# Mutating a minibinder against a Brevundimonas DUF2321 protein

The target was a DUF2321 domain-containing protein from Brevundimonas.

Target sequence: MGYYDQMQVCLNGHQITDRAREYAHHRAKHCKTCGAATIDSCTRCNAPIKGDYVVEGVLSIGGYPTPIPNYCENCGGAFPWQEAAIENLREILNEGDLSEADMTVFENAIPDVIRETPKTESASLRLKRVMGGLGKPVYDVAIKVVSDIASETAKKTMGLA

Starting binder sequence: DEREYYKELYERVLKEYEEDFIEFYYERYPGREIDDRGRILLTFEEFKKVLKEFSDEFEEIFR

In silico complex, binder last:
Amino acid sequence: MGYYDQMQVCLNGHQITDRAREYAHHRAKHCKTCGAATIDSCTRCNAPIKGDYVVEGVLSIGGYPTPIPNYCENCGGAFPWQEAAIENLREILNEGDLSEADMTVFENAIPDVIRETPKTESASLRLKRVMGGLGKPVYDVAIKVVSDIASETAKKTMGLA
Amino acid sequence: DEREYYKELYERVLKEYEEDFIEFYYERYPGREIDDRGRILLTFEEFKKVLKEFSDEFEEIFR
Repeated sequence: MGYYDQMQVCLNGHQITDRAREYAHHRAKHCKTCGAATIDSCTRCNAPIKGDYVVEGVLSIGGYPTPIPNYCENCGGAFPWQEAAIENLREILNEGDLSEADMTVFENAIPDVIRETPKTESASLRLKRVMGGLGKPVYDVAIKVVSDIASETAKKTMGLA
Repeated sequence: DEREYYKELYERVLKEYEEDFIEFYYERYPGREIDDRGRILLTFEEFKKVLKEFSDEFEEIFR
């Protein structure tokens, strides 16, 4: 009766369309928001990025678009915009001169902070502790990035929601 | 051809009149359930009916 359409997203994570097959004319090679190239399939395994659920003969009006995935449901790999966000946070933390041990805490915590897992609360507390060692200018930048990528539970645990 | 005509009108509603259409729909059809993303879901025939009622209120839309 119905099927999943394909989503097109730019490399910076702006959705072009969640109905790239049904409304092919909505496709774009480059994002009108930021100019980045666009993809419609996982860059690691080529699985189509799942778009909106389409039922023949049913129209939808209002609401919000299909949420943009951060991880491929076929191979589990992070999409480019998710990788870029994590790398940006890593670069910011490096400006704070964190120890190798603290960077290891970050690397081990970040997957659970971003992905809503049973470990999210404890991972978020560890990340908060590492970030507490930053000078204020670096902390203020890092916390904005964390707010953009962290799960809802992580944000609540860190006092950001 | 008729389906394509109404599909074009649907896209125009989404682009130009979405908020007005939603407001009209809920005023005219109070108590209808919305889906988990806050969307109005209409069959093609339902859309044609609602669109006609909407266009009668806003005549200039379909000139």

Every structure and every effect on binding described here came from computation, with nothing measured at the bench.

## Round 1: p.Lys7Gln/p.Ile22Val/p.Leu41His

In the starting binder, Lys7 formed a salt bridge with target Glu22 and leaned on Tyr23. Binder Ile22 lay against target Ile61 and Gly62, and binder Leu41 against target Ser60.

The mutant was expected to bind about equally well, so the start remained the working design. Gln7 and His41 hydrogen-bonded to target Tyr23 and Ser60 respectively, perhaps offsetting the lost salt bridge, while Val22 still reached target Ile61.

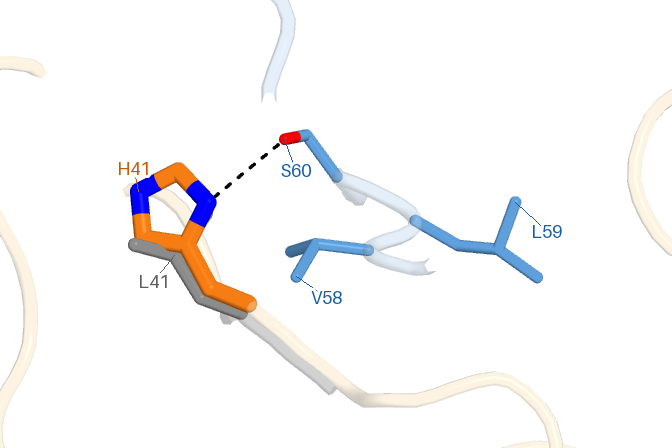
Here is p.Leu41His beside target Val58, Leu59 and Ser60, with the old side chain gray, the new one orange and the target blue. Throughout, dashed lines are the polar contacts of just the one model drawn; only those that persist from model to model count as bonds in the text.

## Round 2: p.Ile22Phe/p.Gly38Asn/p.Phe47Leu

Along with Ile22, this round changed binder Gly38, whose backbone bonded to target Gly63, and binder Phe47, which covered target Leu59 and Ile61.

The prediction was a weaker binder, and the mutations were dropped. Phe22 kept isoleucine's contacts, but Asn38 lost the backbone bond and Leu47 fell short of target Ile61. Either loss could have mattered; glycine allows loop shapes that most residues resist.

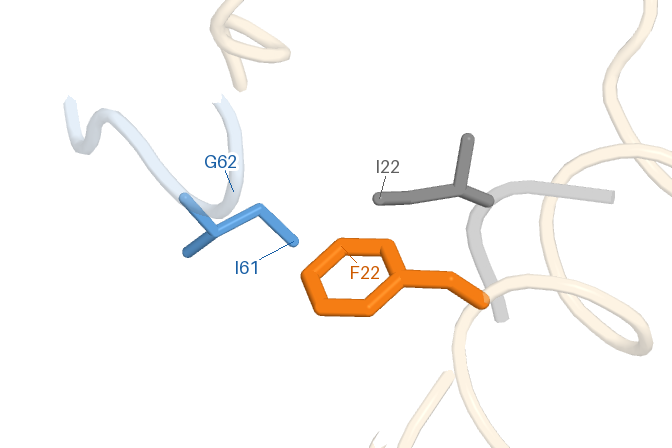
Binder p.Ile22Phe appears with target Ile61 and Gly62.

## Round 3: p.Phe21Leu/p.Leu42Met/p.Phe47Tyr

Binder Phe21 and Phe47 both rested on target Ile61, while binder Leu42 paired its backbone with target Leu59.

This variant, too, was expected to be a weaker binder. Leu21 still touched target Ile61, and Met42 joined it while keeping the backbone bond, but Tyr47 reached only target Leu59. A hydroxyl may have suited this greasy patch poorly, though its effect was not isolated.

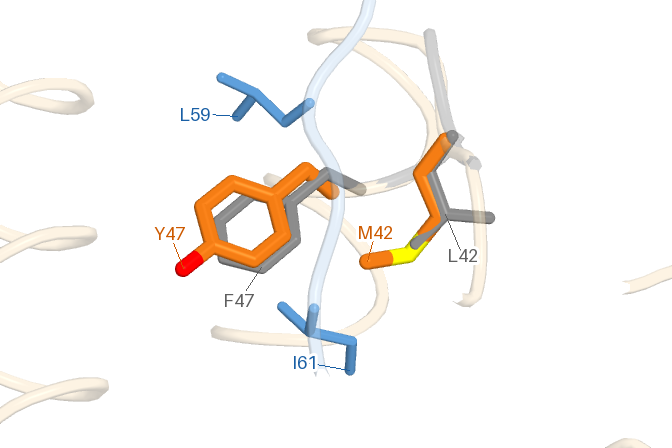
Target Leu59 and Ile61 accompany p.Leu42Met/p.Phe47Tyr.

## Round 4: p.Ile22Val/p.Arg32Gly/p.Thr43Glu

Of these binder residues, Ile22 sat on target Ile61 and Gly62, Arg32 had no steady partner, and Thr43 grazed target Gly57 and Val58.

Predicted binding hardly moved, and the working design stood. Val22 made only glancing contact, and Gly32 and Glu43 added nothing, suggesting that these positions contributed little.

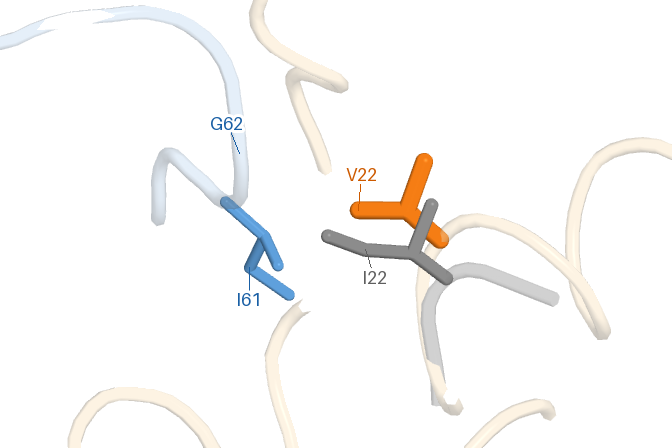
This view shows p.Ile22Val near target Ile61 and Gly62.

## Round 5: p.Arg12Lys/p.Val13Tyr/p.Leu14Val

In the binder's first helix, Arg12 and Val13 had no lasting contacts with the target, whereas Leu14 pressed against target Ile61.

The result was expected to be a stronger binder, and all three mutations entered the working design. Their own contacts did not explain why: Lys12 and Tyr13 found no partner, and Val14 only brushed target Ile61. Elsewhere, binder Arg3 gained contacts with target Glu22 and the Val55 backbone, while binder Tyr10 left target Leu59 and Ser60. The helix may have settled differently.

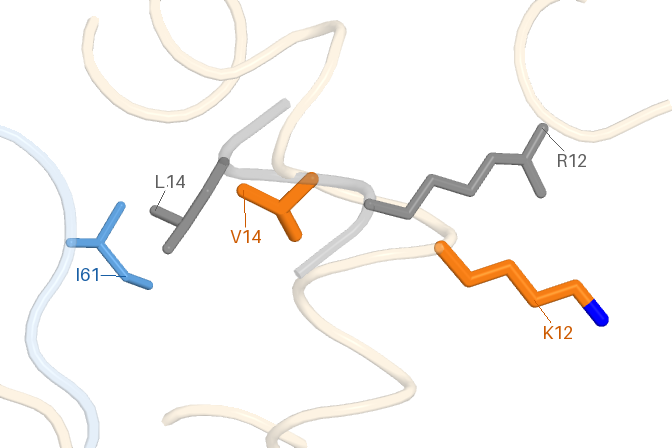
With the old binder laid onto the new pose, p.Arg12Lys/p.Leu14Val is shown with target Ile61.

## Round 6: p.Arg3Tyr/p.Lys7Phe/p.Leu41Lys

Binder Arg3 and Lys7 now both formed salt bridges with target Glu22. On the binder's strand, Leu41 still met target Ser60.

A weaker binder was predicted, and nothing was kept. Tyr3 had no stable contact, Phe7 turned to target Leu59, and Lys41 lay on target Val58. Removing both positive partners of the target's glutamate probably loosened the helix, and bonds to target His25 and His26 also disappeared.

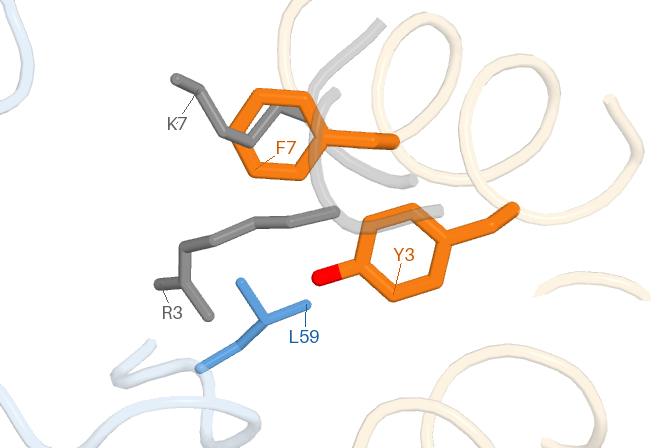
Target Leu59 is drawn with p.Arg3Tyr/p.Lys7Phe, the old binder overlaid on the new pose.

## Round 7: p.Arg3Met/p.Tyr10Phe/p.Arg37Gln

Binder Arg3 held target Glu22, and binder Tyr10 touched target Ile61. From a binder loop, Arg37 formed salt bridges with target Asp18 and Asp52 and hydrogen bonds with Tyr64 and Thr66.

This combination was expected to be a far weaker binder. Met3 shifted to target Glu56, Phe10 stayed on target Ile61, and Gln37 retained only its backbone bond to target Tyr64. Neutral side chains could not replace the arginines' salt bridges, a likely source of the decline.

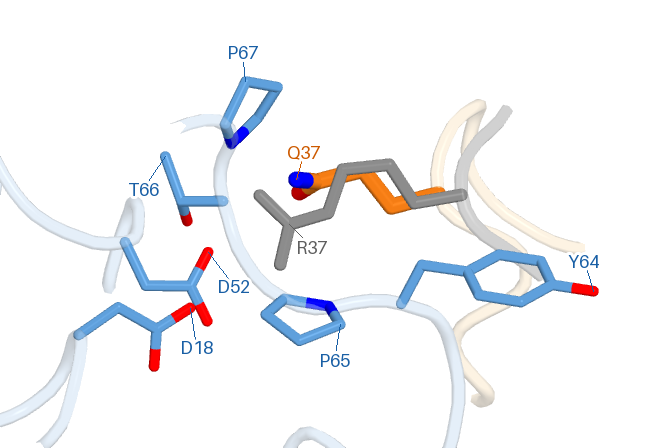
Around p.Arg37Gln are target Asp18, Asp52 and Tyr64 through Pro67.

## Round 8: p.Arg3Tyr/p.Lys7Asn/p.Phe21Val

Here the binder's two partners for target Glu22, Arg3 and Lys7, changed together with its Phe21, which lay on target Ile61.

The expectation was a much weaker binder. It could not be placed reliably on the target, so its contacts were unknown. Losing charge pairing and hydrophobic bulk together was plausibly too much.

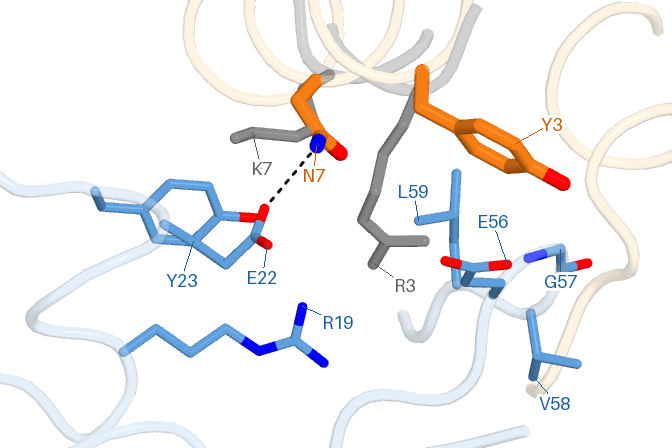
The target residues shown with p.Arg3Tyr/p.Lys7Asn include Arg19, Glu22 and Tyr23.

## Round 9: p.Arg3Val/p.Leu41Phe/p.Phe44Leu

Beyond its salt bridge, binder Arg3 bonded to the target backbone at Val55 and Val58. Binder Leu41 touched target Ser60, and Phe44, in the binder's third helix, spread over target Gly57, Val58 and Leu59.

Together the mutations were expected to make a weaker binder. Phe41 added contact with target Val58, but Val3 merely skimmed target Leu59, and Leu44 kept only a backbone bond to target Gly57. The smaller side chains apparently gave up more than Phe41 supplied.

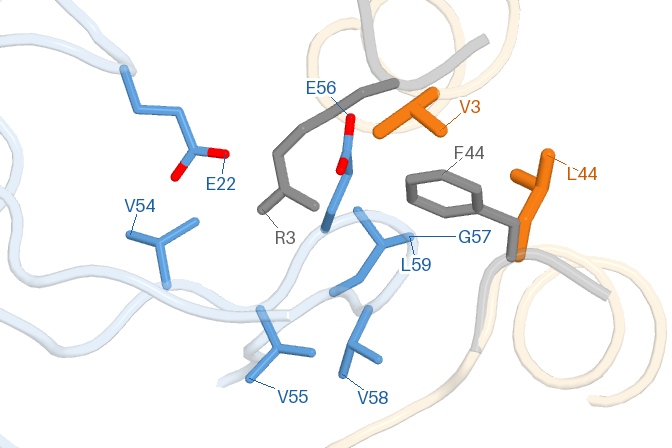
Here p.Arg3Val/p.Phe44Leu is seen with target Glu22 and Val54 through Leu59.

## Round 10: p.Glu11Met/p.Arg39Lys/p.Phe47Arg

Binder Glu11 touched target Tyr23 and hydrogen-bonded to His25. The binder's Arg39 paired with target Asp52, and its Phe47 covered target Leu59 and Ile61.

A far weaker binder was expected, and no trustworthy complex emerged. A charge at the hydrophobic site of Phe47 was a reasonable suspect, although the other mutations could have contributed.

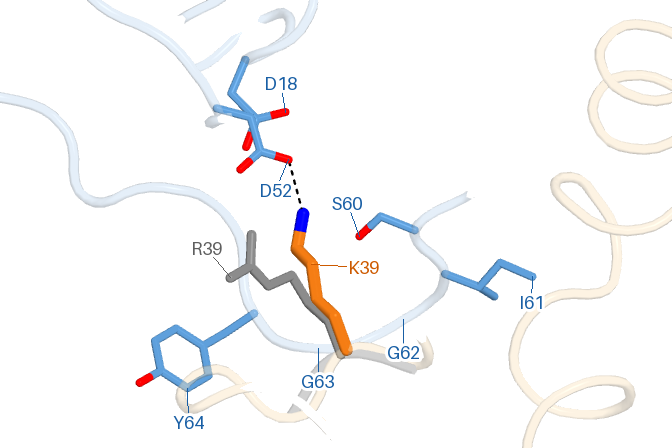
Binder p.Arg39Lys is drawn with target Asp18, Asp52 and Ser60 through Tyr64.

## Round 11: p.Lys7Asn/p.Arg39Glu/p.Leu41His

Binder Lys7 and Arg39 made salt bridges to target Glu22 and Asp52 respectively, and binder Leu41 rested on target Ser60.

The variant was predicted to be a weaker binder. Asn7 hydrogen-bonded to target Glu22 and Tyr23, and His41 to target Ser60, but Glu39 brought a negative charge beside target Asp52. Turning attraction into repulsion probably hurt.

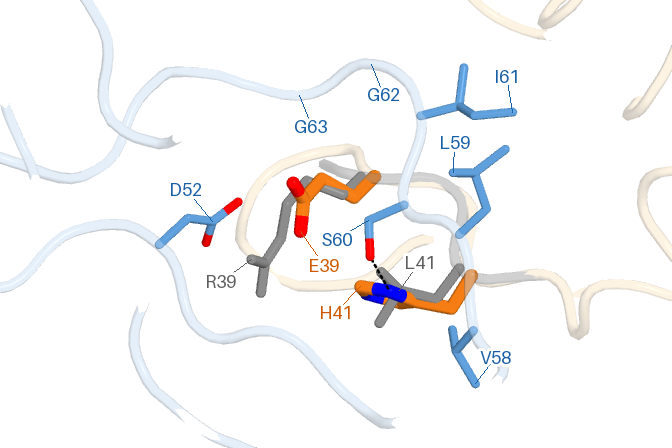
Target Asp52 and Val58 through Gly63 frame p.Arg39Glu/p.Leu41His.

## Round 12: p.Lys7Arg/p.Glu18Gln/p.Phe21Glu

Binder Lys7 engaged target Glu22 and Tyr23, while Glu18 and Phe21, in the binder's second helix, both touched target Ile61.

This set was expected to give a much weaker binder, and its placement was too uncertain to read contacts from. Arg7 preserved the positive charge, so suspicion fell more on Glu21, a carboxylate where a ring had met a hydrophobic side chain.

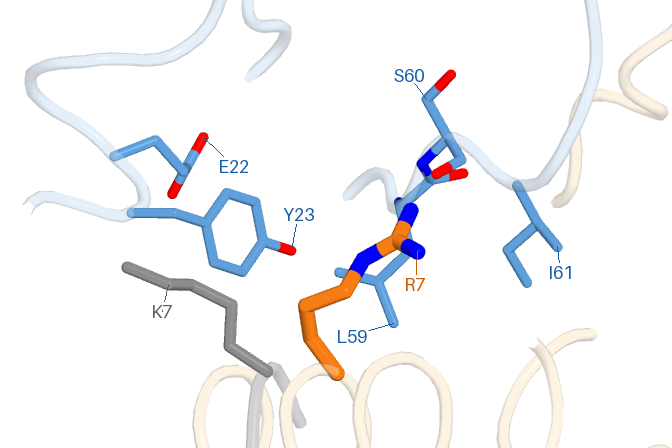
With the variant laid onto the earlier pose, p.Lys7Arg appears near target Glu22, Tyr23 and Leu59 through Ile61.

## Round 13: p.Arg3Gln/p.Ile40Val/p.Phe44Ile

Binder Arg3 linked target Glu22 with the Val55 and Val58 backbone. The binder's Ile40 paired its backbone with target Ile61, and its Phe44 covered target Gly57 through Leu59.

The mutant was expected to be a weaker binder. Val40 and Ile44 kept their backbone bonds, but Ile44 lost target Val58, and Gln3 moved to target Glu56 and Gly57. The missing salt bridge and thinner packing were both possible causes.

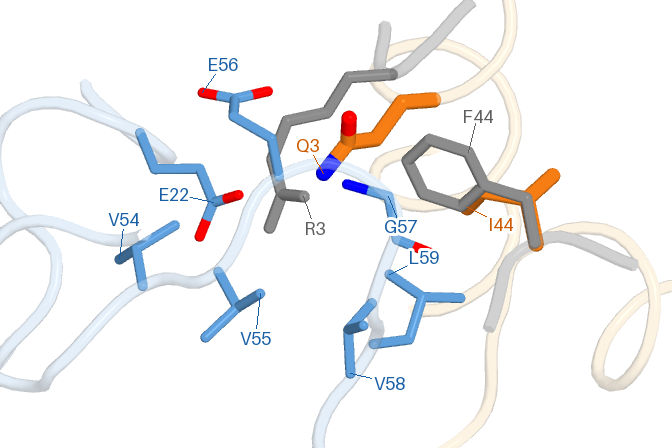
This close-up shows p.Arg3Gln/p.Phe44Ile with target Glu22 and Val54 through Leu59.

## Round 14: p.Glu11Val/p.Lys15Glu/p.Ile22Val

Binder Glu11 contacted target Tyr23 and His25. Just past the binder's first helix, Lys15 hydrogen-bonded to target His26, while binder Ile22 by now only grazed target Gly62.

A stronger binder was expected, and this became the working design. Val11 nestled against target Tyr23 and His25, and Glu15 both touched and hydrogen-bonded to target His25 and His26. Val22 remained peripheral. A nonpolar side chain against the rings and a carboxylate accepting bonds from the histidines plausibly suited this patch, though neither was tested alone.

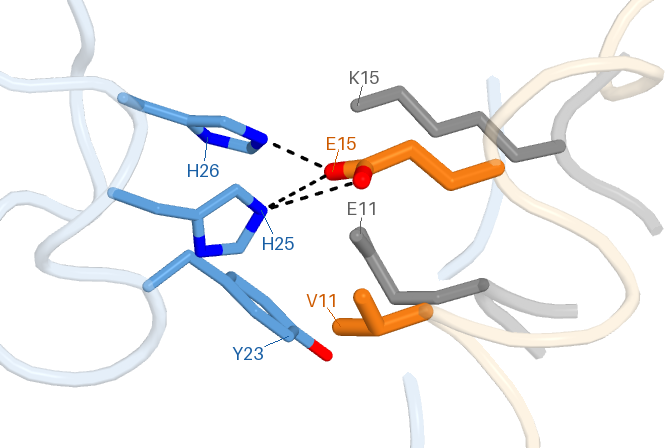
Target Tyr23, His25 and His26 are shown with p.Glu11Val/p.Lys15Glu.

## Round 15: p.Lys7Gln/p.Leu41His/p.Thr43Asn

Binder Lys7 still paired with target Glu22. On the binder's strand, Leu41 met target Ser60 and Thr43 brushed target Gly57 and Val58.

Neither a stronger nor a weaker binder was predicted, so the mutations were left behind. Gln7 hydrogen-bonded to target Glu22 and stayed against Tyr23, His41 bonded to target Ser60, and Asn43 remained marginal. Hydrogen bonds seemed to be adequate substitutes here.

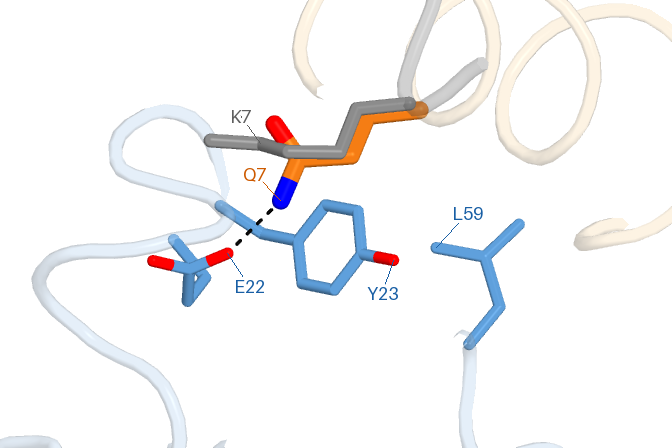
Binder p.Lys7Gln is shown beside target Glu22, Tyr23 and Leu59.

## Round 16: p.Lys7Gln/p.Ser55Arg/p.Phe58Tyr

Binder Lys7, the partner of target Glu22 and Tyr23, changed alongside Ser55 and Phe58 of the binder's third helix, neither of which steadily touched the target.

This was expected to be a comparable binder, and the working design was unchanged. Gln7 again kept both partners, while Arg55 and Tyr58 found none. Position 7 apparently did not need a charge, at least with binder Arg3 present.

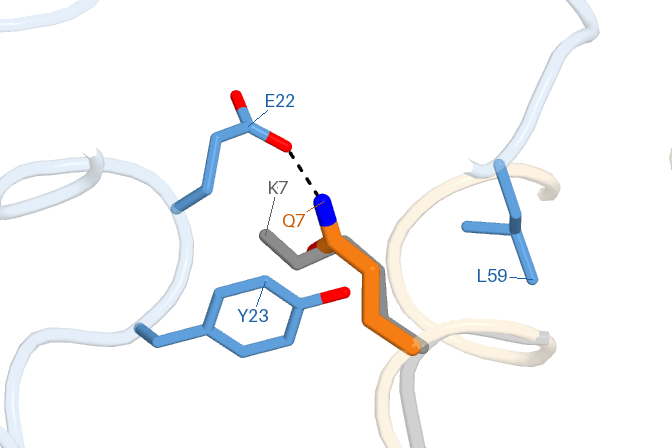
Target Glu22, Tyr23 and Leu59 appear with this round's p.Lys7Gln.

## Round 17: p.Ile40Val/p.Leu41Ala/p.Phe44Met

The binder's Ile40 lay against target Ile61, its Leu41 against target Ser60, and its Phe44 across target Gly57 through Leu59.

The calculation pointed to a weaker binder. Met44 preserved phenylalanine's contacts, but Val40 held target Ile61 by the backbone alone, and Ala41 scarcely reached the target. The strand pairing probably needed side-chain packing to support it.

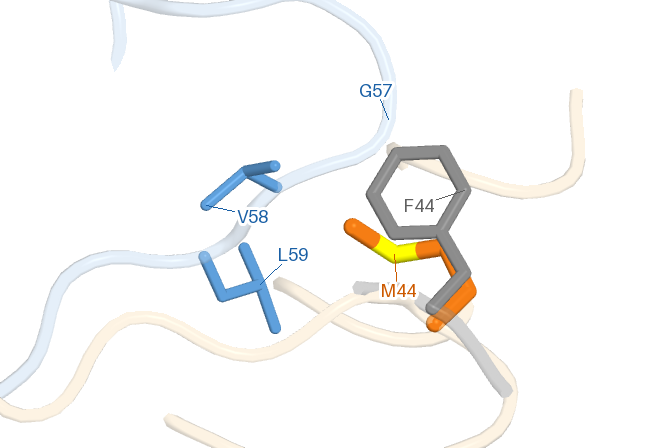
Here p.Phe44Met faces target Gly57, Val58 and Leu59.

## Round 18: p.Arg3Ile/p.Glu15Ile/p.Ile40Trp

Binder Arg3 paired with target Glu22, binder Glu15 with target His25 and His26, and binder Ile40 with target Ile61.

The variant was expected to be a far weaker binder and had no dependable bound structure. Isoleucine side chains could not supply the former polar bonds, and tryptophan may have crowded the strand, but these effects could not be separated.

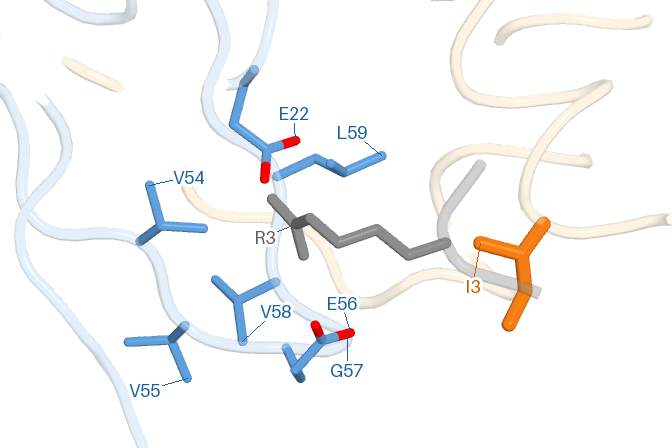
Target Glu22 and Val54 through Leu59 are drawn around p.Arg3Ile.

## Round 19: p.Val14Met/p.Leu41Met/p.Phe47Arg

The binder's Val14 lightly touched target Ile61, its Leu41 met target Ser60, and its Phe47 covered target Leu59 and Ile61.

A much weaker binder was predicted, again without a reliable placement. Arg47 was the mutation shared with round 10, which strengthened, without proving, the case against a charge there.

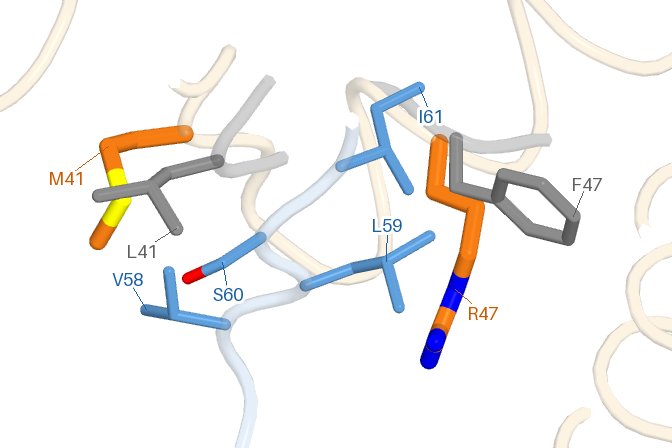
The pair p.Leu41Met/p.Phe47Arg is shown with target Val58 through Ile61.

## The final design: p.Glu11Val/p.Arg12Lys/p.Val13Tyr/p.Leu14Val/p.Lys15Glu/p.Ile22Val

The best design combined the mutations of rounds 5 and 14 and was expected to be a far stronger binder than the start, with a confidently modelled interface.

Final sequence: DEREYYKELYVKYVEEYEEDFVEFYYERYPGREIDDRGRILLTFEEFKKVLKEFSDEFEEIFR

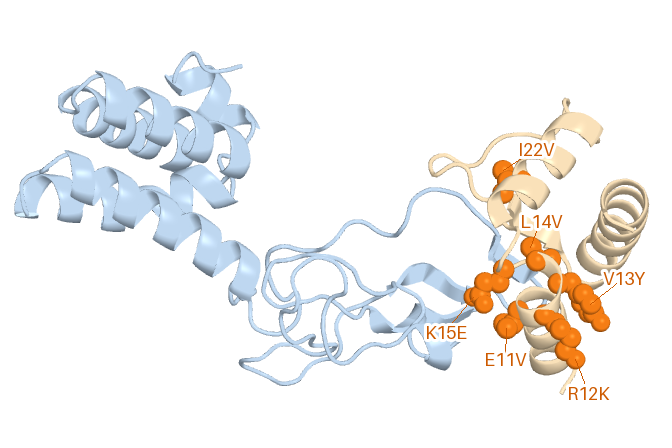
The whole final complex shows the target in pale blue, the binder in pale orange and the side chains that differ from the start as orange spheres.

## What this target wanted from a binder

The predictions favored backbone pairing from binder positions 40, 42 and 44 to target Ile61, Leu59 and Gly57, supported by hydrophobic side chains: binder Phe21, Ile40, Phe44 and Phe47. Around that core they favored arginines facing acids, with binder Arg3 at target Glu22, binder Arg37 at target Asp18 and Asp52, and binder Arg39 also at target Asp52. At target Tyr23, His25 and His26, the preferred combination included a small nonpolar residue at binder position 11 and glutamate at 15.

There was room for lysine or glutamine at binder position 7, isoleucine or valine at 22, and leucine or histidine at 41. Because mutations always came in groups, each single-position preference remained an inference. With that caution, the predictions argued against removing the three arginines, placing an acid beside target Asp52, shrinking the hydrophobic core, or putting a charge at binder position 21 or 47.